# A nanobody against an Actinomycetes regulator, swap by swap

The target is a regulator protein from Actinomycetes, or possibly one domain of it. Its site is mostly helical, with an acidic side, a basic side and hydrophobic surface between them.

Target sequence: MSELEALKRVDALLDNVLPPPRVRAQLRLAAGLTQKDVADAVGVQRLAVVRWELGQSHPRRPHREVYAHLLQRLAERFPHAAEPRKRSADTGSDEGVG

Starting nanobody: DVQLVESGGGLVQPGGSLRLSCAYSGSISRVILMDWYRQAPGKERELVAGITYRSSSSADSTNYADSVKGRFTISRDSAKNTVYLQMNSLKPEDTAVYYCNALAWSSSGLGDYWGQGTQVTVSS

Backbone model:
Amino acid sequence: MSELEALKRVDALLDNVLPPPRVRAQLRLAAGLTQKDVADAVGVQRLAVVRWELGQSHPRRPHREVYAHLLQRLAERFPHAAEPRKRSADTGSDEGVG
Amino acid sequence: DVQLVESGGGLVQPGGSLRLSCAYSGSISRVILMDWYRQAPGKERELVAGITYRSSSSADSTNYADSVKGRFTISRDSAKNTVYLQMNSLKPEDTAVYYCNALAWSSSGLGDYWGQGTQVTVSS
């Protein structure tokens, strides 16, 4: 595999491994981390992580790769938090107690 | 350019204690997280304990496999570039090679680094 082909393959994998904004927050919370903790680990300002978790902006290179790698490691530690949570109320479920 | 070196393994009787160390060196600028894994003969490698570095004065975030909760404690001393795994109330099923692993920034960028492992044997 040529060096160029390897670089393109890595880029494609990183683009495909970022979880949805909601899952990003779930993984951080499962790990007991603040948005500032994640920001410091990735090398961005806290507000960038806030916006990323709200879906108001998209991580870009080089920070996207770091963020994706961190989230992947957190997903390995907390696999239940790596899945989008379905709320029964969103589907009109009668499972509410009250 | 980053090296991780485990130490502190050895032979100990059931109920005993060991403290493993993982010292890191090289051109590291920032550790993001450190994990301890173990692998017993004929078994898959498993995550034992993890610590995620926090940049503030807040306590680090830690997590443990169910099989070691209450017996093992992960901690760090950043002044010594070292992560520890305190293992108490050791059992024969804790026998394994223990590896430390780091996700860290170095002069070469973000990297995923492994130590060579240290043997822990719990036997009478």
């Amino acid at each position: 595999m040529s060096e160029l082909e390897a670089l393109k393959r890595v880029d494609a994998l990183l683009d495909n491994v970022l979880p949805p904004p909601r899952v990003r927050a779930q993984l951080r919370l499962a790990a007991g981390l603040t948005q500032k903790d994640v920001a410091d680990a990735v090398g961005v300002q806290r507000l960038a992580v806030v916006r990323w978790e709200l879906g108001q902006s998209h991580p870009r290179r080089p920070h996207r790769e770091v963020y994706a790698h961190l989230l992947q490691r957190l997903a390995e530690r907390f696999p239940h938090a790596a899945e989008p949570r379905k709320r029964s109320a969103d589907t009109g479920s009668d499972e509410g107690v009250g | 350019d980053v090296q991780l070196v485990e130490s502190g393994g050895g032979l100990v009787q059931p109920g005993g204690s060991l403290r493993l160390s993982c010292a890191y060196s090289g051109s590291i600028s920032r550790v993001i997280l450190m994990d301890w894994y173990r692998q017993a003969p004929g078994k898959e490698r498993e995550l034992v304990a993890g610590i995620t570095y926090r940049s503030s004065s807040s306590a680090d975030s830690t997590n443990y496999a169910d099989s070691v909760k209450g017996r093992f404690t992960i901690s760090r001393d950043s002044a010594k570039n070292t992560v520890y795994l305190q293992m108490n109330s050791l059992k024969p099923e804790d026998t394994a090679v223990y590896y430390c692993n780091a996700l860290a920034w170095s002069s070469s960028g973000l990297g995923d680094y492994w130590g060579q492992g240290t043997q822990v044997t719990v036997s009478s």

The structures are computed, and every verdict on binding is a prediction drawn from them, not a measurement. Numbering is sequential along each chain rather than by an antibody scheme.

In the starting model, binder D35 and D112 pair with the target's basic side, R73 and R77. Binder R30, R54 and S55 meet the acidic side, D37 and D40, while CDR3 covers target A41, V66, H69 and L70. Each round applies script-chosen swaps to the parent, the best binder so far.

## The charged sides of the site

Round 1: what does S55L+S56L do in CDR2?

Prediction: binding is weaker. Binder S55 hydrogen-bonds to target D40, while S56 has no lasting contact. A leucine side chain cannot make that bond, a possible cause, though the variant's placement is uncertain. The starting design remains the parent.

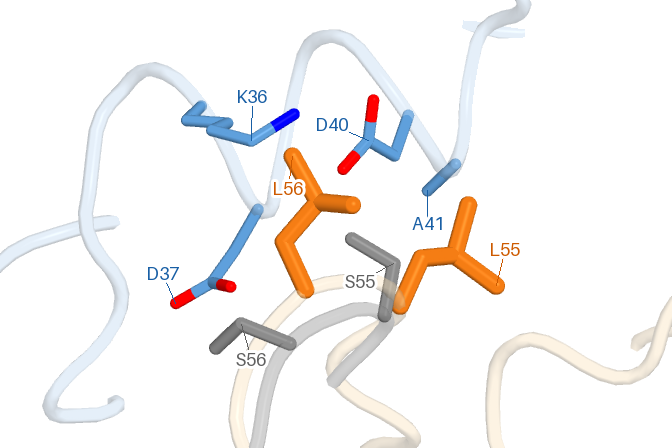
S55L+S56L overlaid on the parent's pose near target D37 and D40, with old side chains gray, new ones orange and target residues blue. Throughout, dashed lines are the polar contacts of just the one model drawn; some don't hold up in repeat predictions, and the text doesn't count them.

Round 2: how does L33W+D35Y+G50Q fare?

Prediction: much weaker binding. In the parent, binder L33 rests against target R73 and R77, D35 forms salt bridges with them, and G50 grazes R77. The variant has no reliable pose, but added bulk and lost charge plausibly suit these arginines poorly.

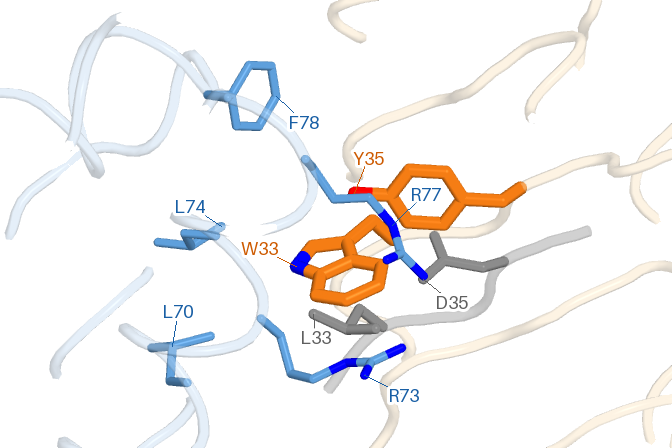
L33W+D35Y beside target R73, L74 and R77.

Round 3: what about L33Q+S55D+D112E?

Prediction: binding weakens sharply. The model cannot settle on a pose, so only the old contacts offer clues. The swaps make binder position 33 polar, put an acid beside target D40, and lengthen the side chain that pairs with target R73.

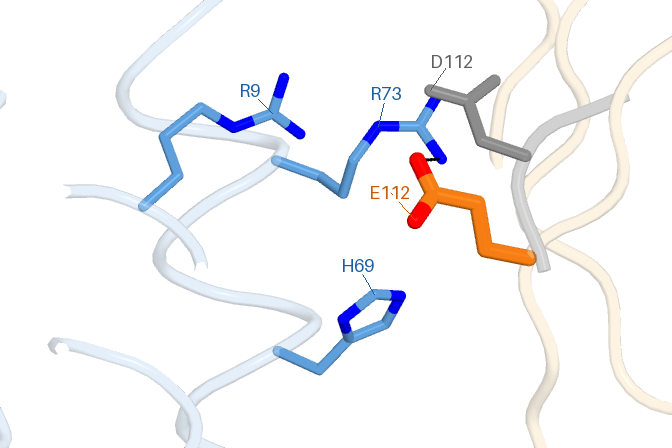
D112E with target R9, H69 and R73.

Round 4: what follows from L33P+T52K+D112I?

Prediction: far weaker binding, with no dependable pose. Binder T52 hydrogen-bonds to target R77, which lysine could repel. Isoleucine cannot keep the salt bridge to target R73, and proline may distort CDR1.

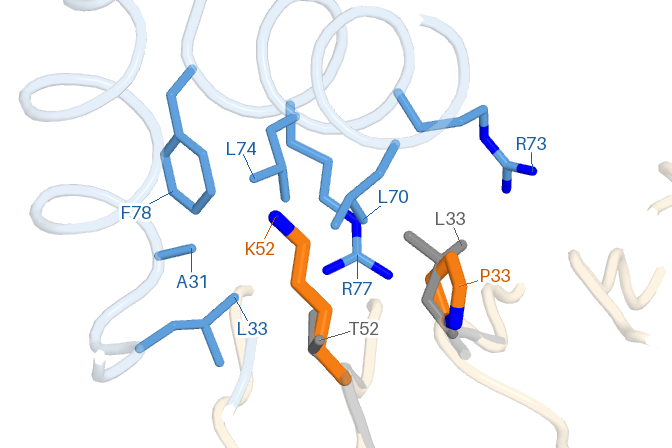
T52K+L33P overlaid on the parent's pose near target R73, R77 and F78.

## CDR3 and its neighboring loops

Round 5: where does S56G+N101D+W105I lead?

Prediction: binding is stronger, and this becomes the parent. Binder D101 turns a hydrogen bond with target R73 into a salt bridge. I105 sits against target A41, giving up tryptophan's bond to that backbone and its contact with target V66. Binder G56 has no steady partner. The pose also shifts, so no single swap earns the credit.

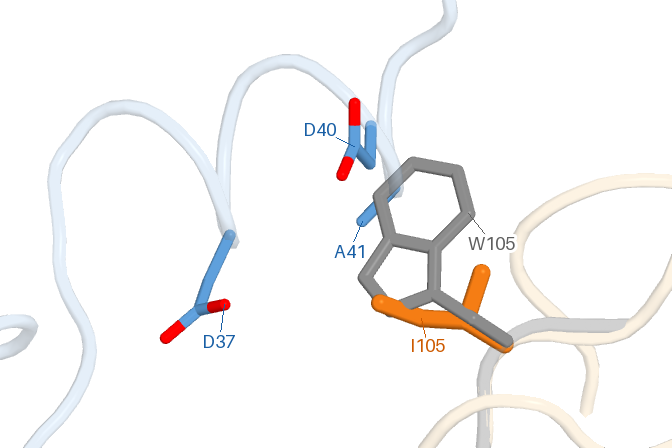
W105I near target D37, D40 and A41, with the old binder overlaid on the new pose.

Round 6: what happens with S58Y+D101N?

Prediction: much stronger binding, and both swaps carry forward. Binder N101 returns to hydrogen-bonding target R73, and Y58, like the serine before it, makes no lasting contact. Elsewhere, binder N63 engages target R77 and I105 reaches target D37. A salt bridge from position 101 appears dispensable, but the swapped residues' contacts do not explain so large a gain.

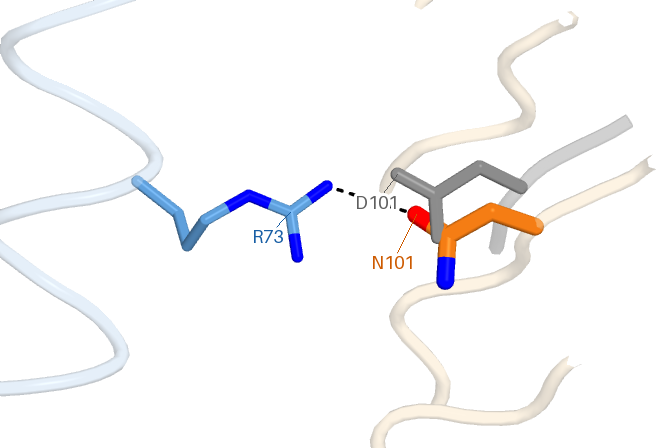
D101N beside target R73.

Round 7: how does L33F+I105L compare?

Prediction: binding is far weaker. Binder F33 keeps the arginine contacts and adds target L74, but L105 only brushes target D40 and A41, where isoleucine fits closely. Side-chain branching may matter here, although the phenylalanine could also be responsible.

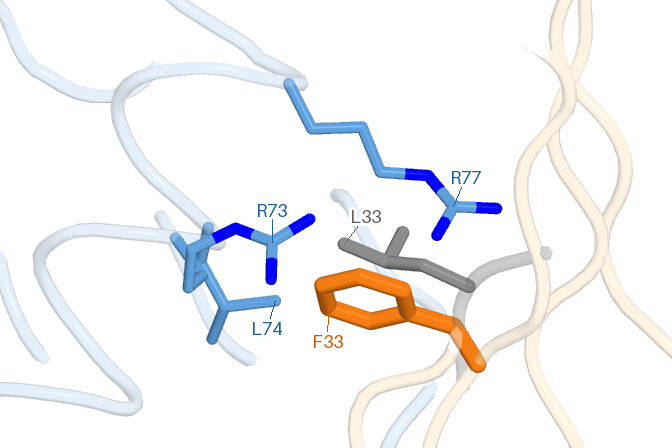
L33F among target R73, L74 and R77.

Round 8: what comes of N101S+I105F+G109R?

Prediction: a large drop in binding. Binder S101 still bonds to target R73, F105 lies against target A41 and V66, and R109 finds no steady partner. The pose shifts and binder L110 loses its backbone hydrogen bond with target A41, suggesting that the bulkier loop seats poorly.

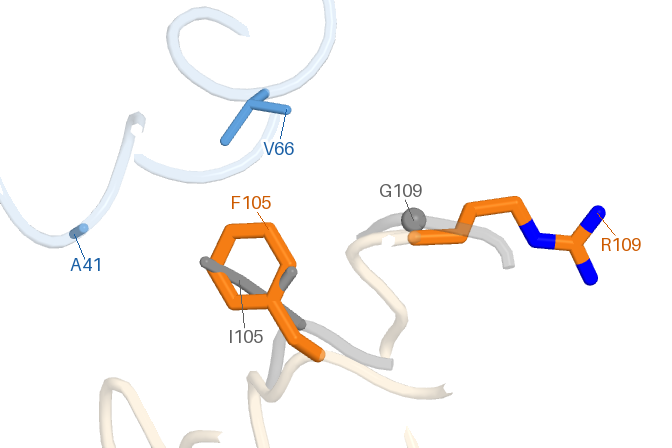
I105F+G109R near target A41 and V66, with the old binder overlaid on the new pose.

Round 9: what does R30Y+L110F change?

Prediction: binding becomes much weaker. Binder R30 forms a salt bridge with target D37 and bonds to the backbone of target G32, whereas tyrosine merely skims D37. Binder F110 adds contact with target H69 but loses the backbone bond to A41. Extra packing seems not to repay the polar losses.

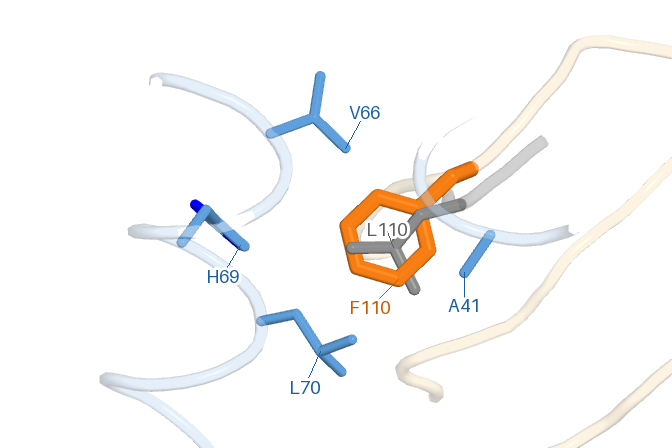
L110F against target A41, V66, H69 and L70.

Round 10: and I51Q+T52R+L110V?

Prediction: far weaker binding. Binder position 51 stays marginal, while R52 leaves target R77 and F78 for A30 and A31. The shorter V110 keeps target A41 but no longer reaches V66 or L70, probably leaving that hydrophobic patch less covered.

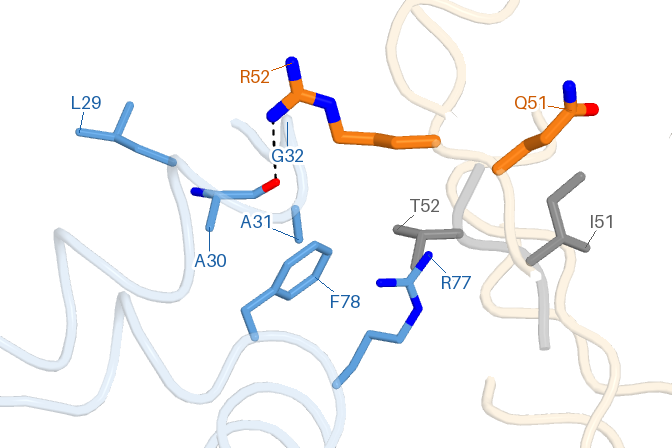
T52R+I51Q with target A30, A31, R77 and F78.

Round 11: what is the effect of L33R+D112N?

Prediction: binding falls steeply, and the pose is unresolved. Binder D112 links to target H69 and R73. Removing its charge while placing an arginine beside target R73 and R77 likely makes the electrostatics unfavorable.

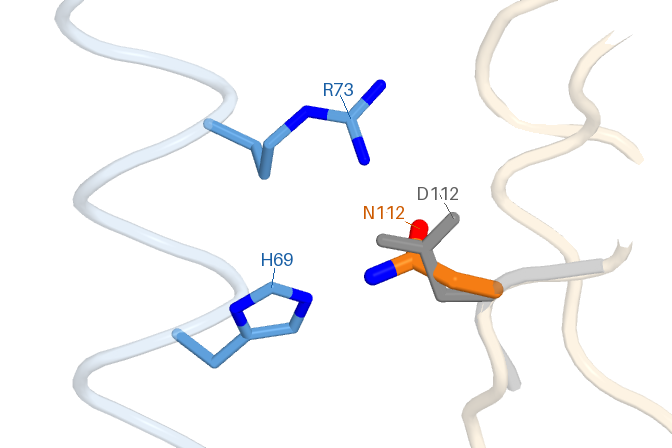
D112N overlaid on the parent's pose beside target H69 and R73.

## CDR2 and the hydrophobic patch

Round 12: how does R54A+I105W+L110Y turn out?

Prediction: binding is much weaker. Binder A54 loses arginine's bond to the backbone of target A30. W105 and Y110 gain hydrogen bonds to the target backbone at A41 and L70, respectively, but position 105 leaves target D37 and D40, and 110 leaves A41. The large rings may fit this surface less well.

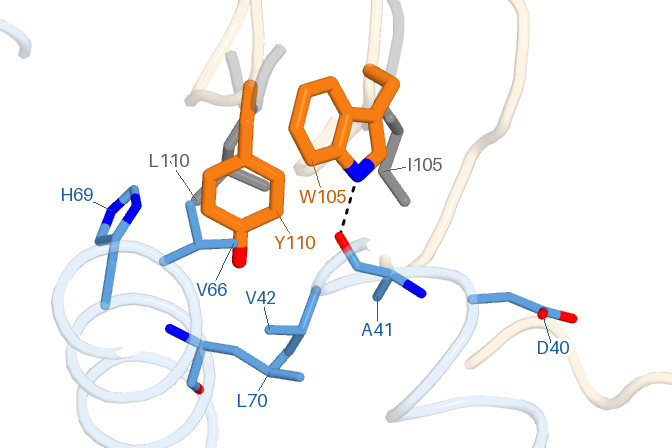
L110Y+I105W near target A41, V66 and L70, with the old binder overlaid on the new pose.

Round 13: what results from L33Q+R54I+L110E?

Prediction: binding weakens greatly, and no trustworthy pose emerges. Binder L33 and L110 supply nonpolar packing in the parent, and R54 bonds to target A30. Burying glutamate against target V66 and L70 would probably be costly.

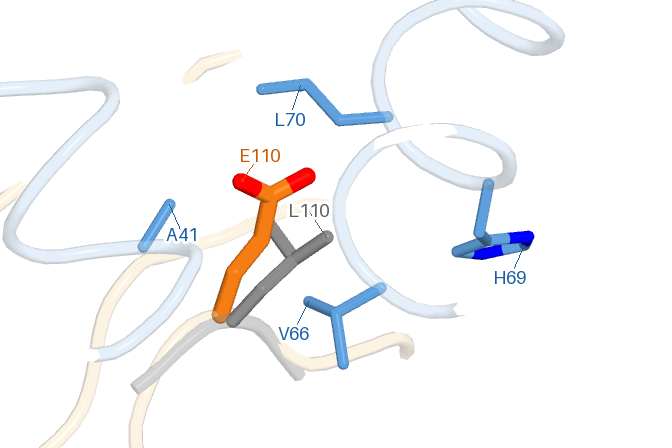
L110E overlaid on the parent's pose near target A41, V66 and L70.

Round 14: what does T52I+G109I bring?

Prediction: much weaker binding. Binder I52 trades threonine's hydrogen bond to target R77 for packing against target L33, L74 and R77, while I109 makes no stable contact. The pose moves and binder R30 loses its salt bridge to target D37, so the cost may extend beyond the swapped positions.

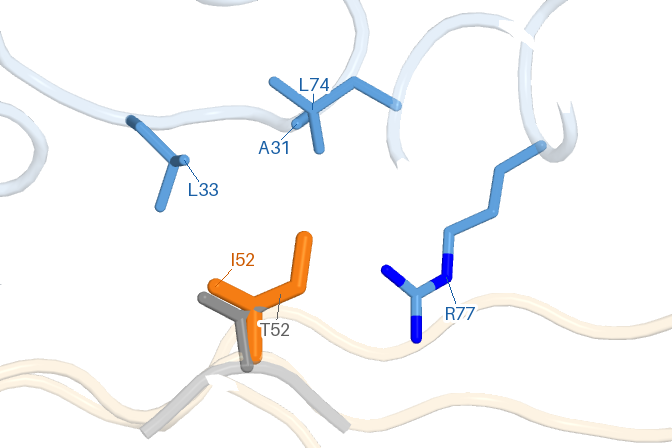
T52I near target L33, L74 and R77, with the old binder overlaid on the new pose.

## Around the arginine-bearing helix

Round 15: how about D35Q+L103Y?

Prediction: binding is far weaker. Binder Q35 still reaches target R73 and R77, but through hydrogen bonds instead of salt bridges. Y103 keeps target R73 and adds L70, while binder L110 loses its backbone bond. Either lost charge or added bulk could account for the result.

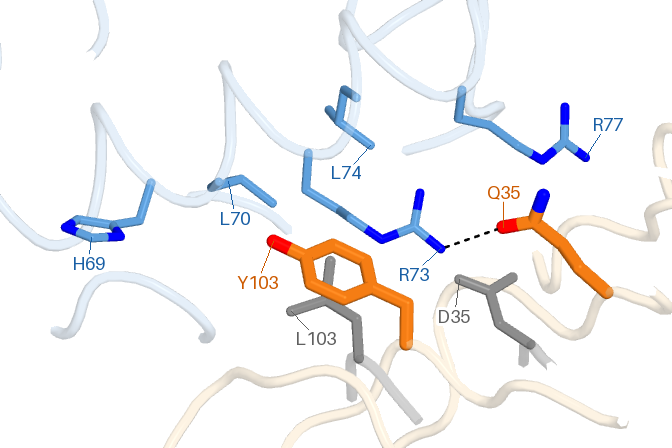
L103Y+D35Q beside target L70, R73 and R77.

Round 16: where does R54S+S55L+L110Y land?

Prediction: a steep loss of binding. Binder S54 and L55 hardly meet the target, and the bond to target A30 is gone. Y110 hydrogen-bonds to target H69 but gives up L70 and the backbone bond with A41, possibly a poor exchange.

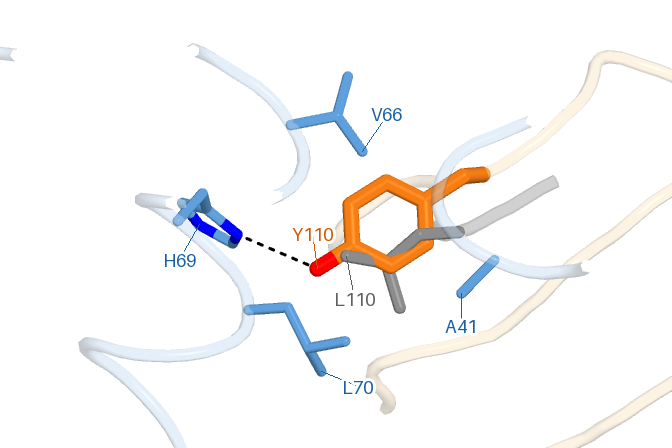
L110Y with target A41, V66, H69 and L70.

Round 17: what does L33N+L103F do?

Prediction: binding is much weaker. Both binder leucines lean on target R73, and L33 also on R77. A polar amide and a rigid ring may fit less well there, though the variant's pose is too uncertain to tell.

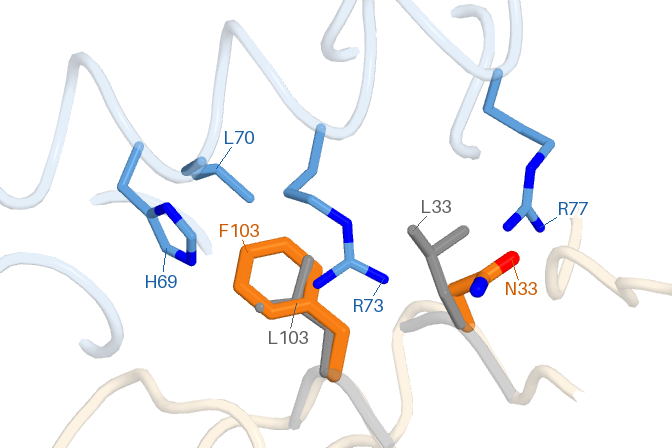
L103F+L33N overlaid on the parent's pose near target L70, R73 and R77.

## The CDR3 and CDR2 tips

Round 18: what happens with I105W+L110F?

Prediction: far weaker binding. As the pose shifts, binder W105 resumes its starting contacts with target A41 and V66 in place of isoleucine's packing. F110 touches target V66 and H69 but leaves A41 and L70. The rings may be competing for space.

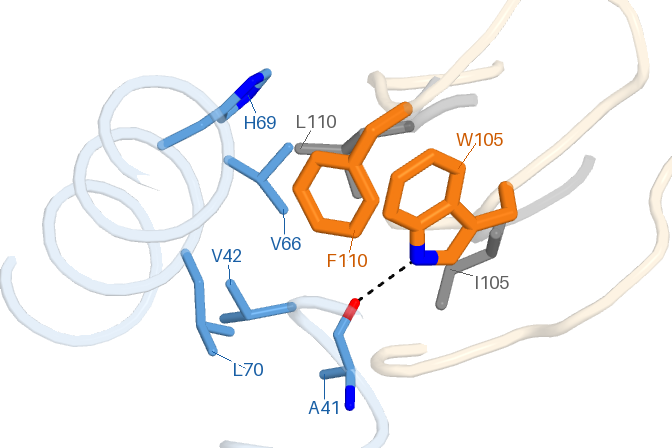
L110F+I105W near target A41, V66 and H69, with the old binder overlaid on the new pose.

Round 19: how does R54M+S106T fare?

Prediction: binding is stronger than with the round 6 parent, and both swaps stay. Binder M54 replaces arginine's bond to target A30 with packing on A31 and G32, while position 106 still has no steady contact. A flexible nonpolar chain plausibly suits these small residues, though its effect is not isolated.

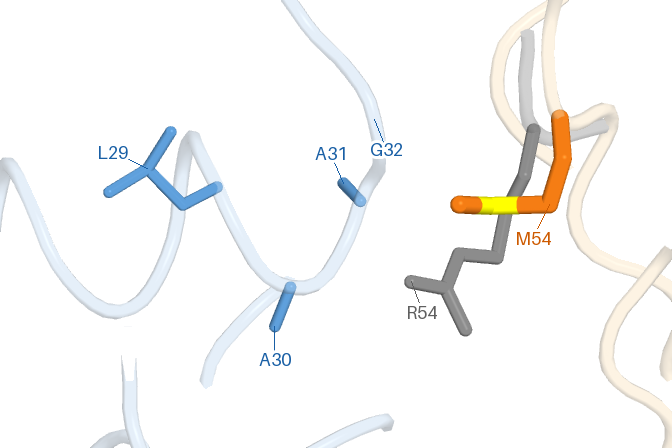
R54M beside target A30, A31 and G32.

## The interface as a whole

The best design comes from round 19 and carries R54M+S56G+S58Y+W105I+S106T. Its predicted binding is much stronger than the start's, and its interface is modeled with confidence.

Final nanobody: DVQLVESGGGLVQPGGSLRLSCAYSGSISRVILMDWYRQAPGKERELVAGITYMSGSYADSTNYADSVKGRFTISRDSAKNTVYLQMNSLKPEDTAVYYCNALAITSSGLGDYWGQGTQVTVSS

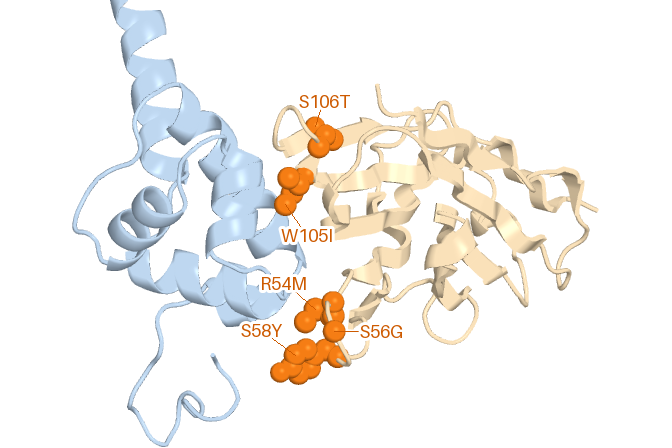
The final complex, with the target pale blue, the binder pale orange and side chains that differ from the start as orange spheres.

Because the swaps come in groups, the lessons for single positions are inferences. Around target R73 and R77, the predictions favor aspartates at binder positions 35 and 112, leucines at 33 and 103, and neutral hydrogen bonders at T52, N63 and N101.

Across the rest of the site, they favor binder R30 paired with target D37, and medium-sized nonpolar side chains. Binder I105 fits against target D37, D40 and A41, and binder M54 against target A31 and G32. Binder L110 covers target V66 and L70 while its backbone bonds to A41.

The predictions argue against removing the acids at binder positions 35 and 112, adding positive charge near the target's arginines, replacing the leucines at 33 and 110, or placing aromatic rings at 103, 105 or 110, even where a ring makes new contacts.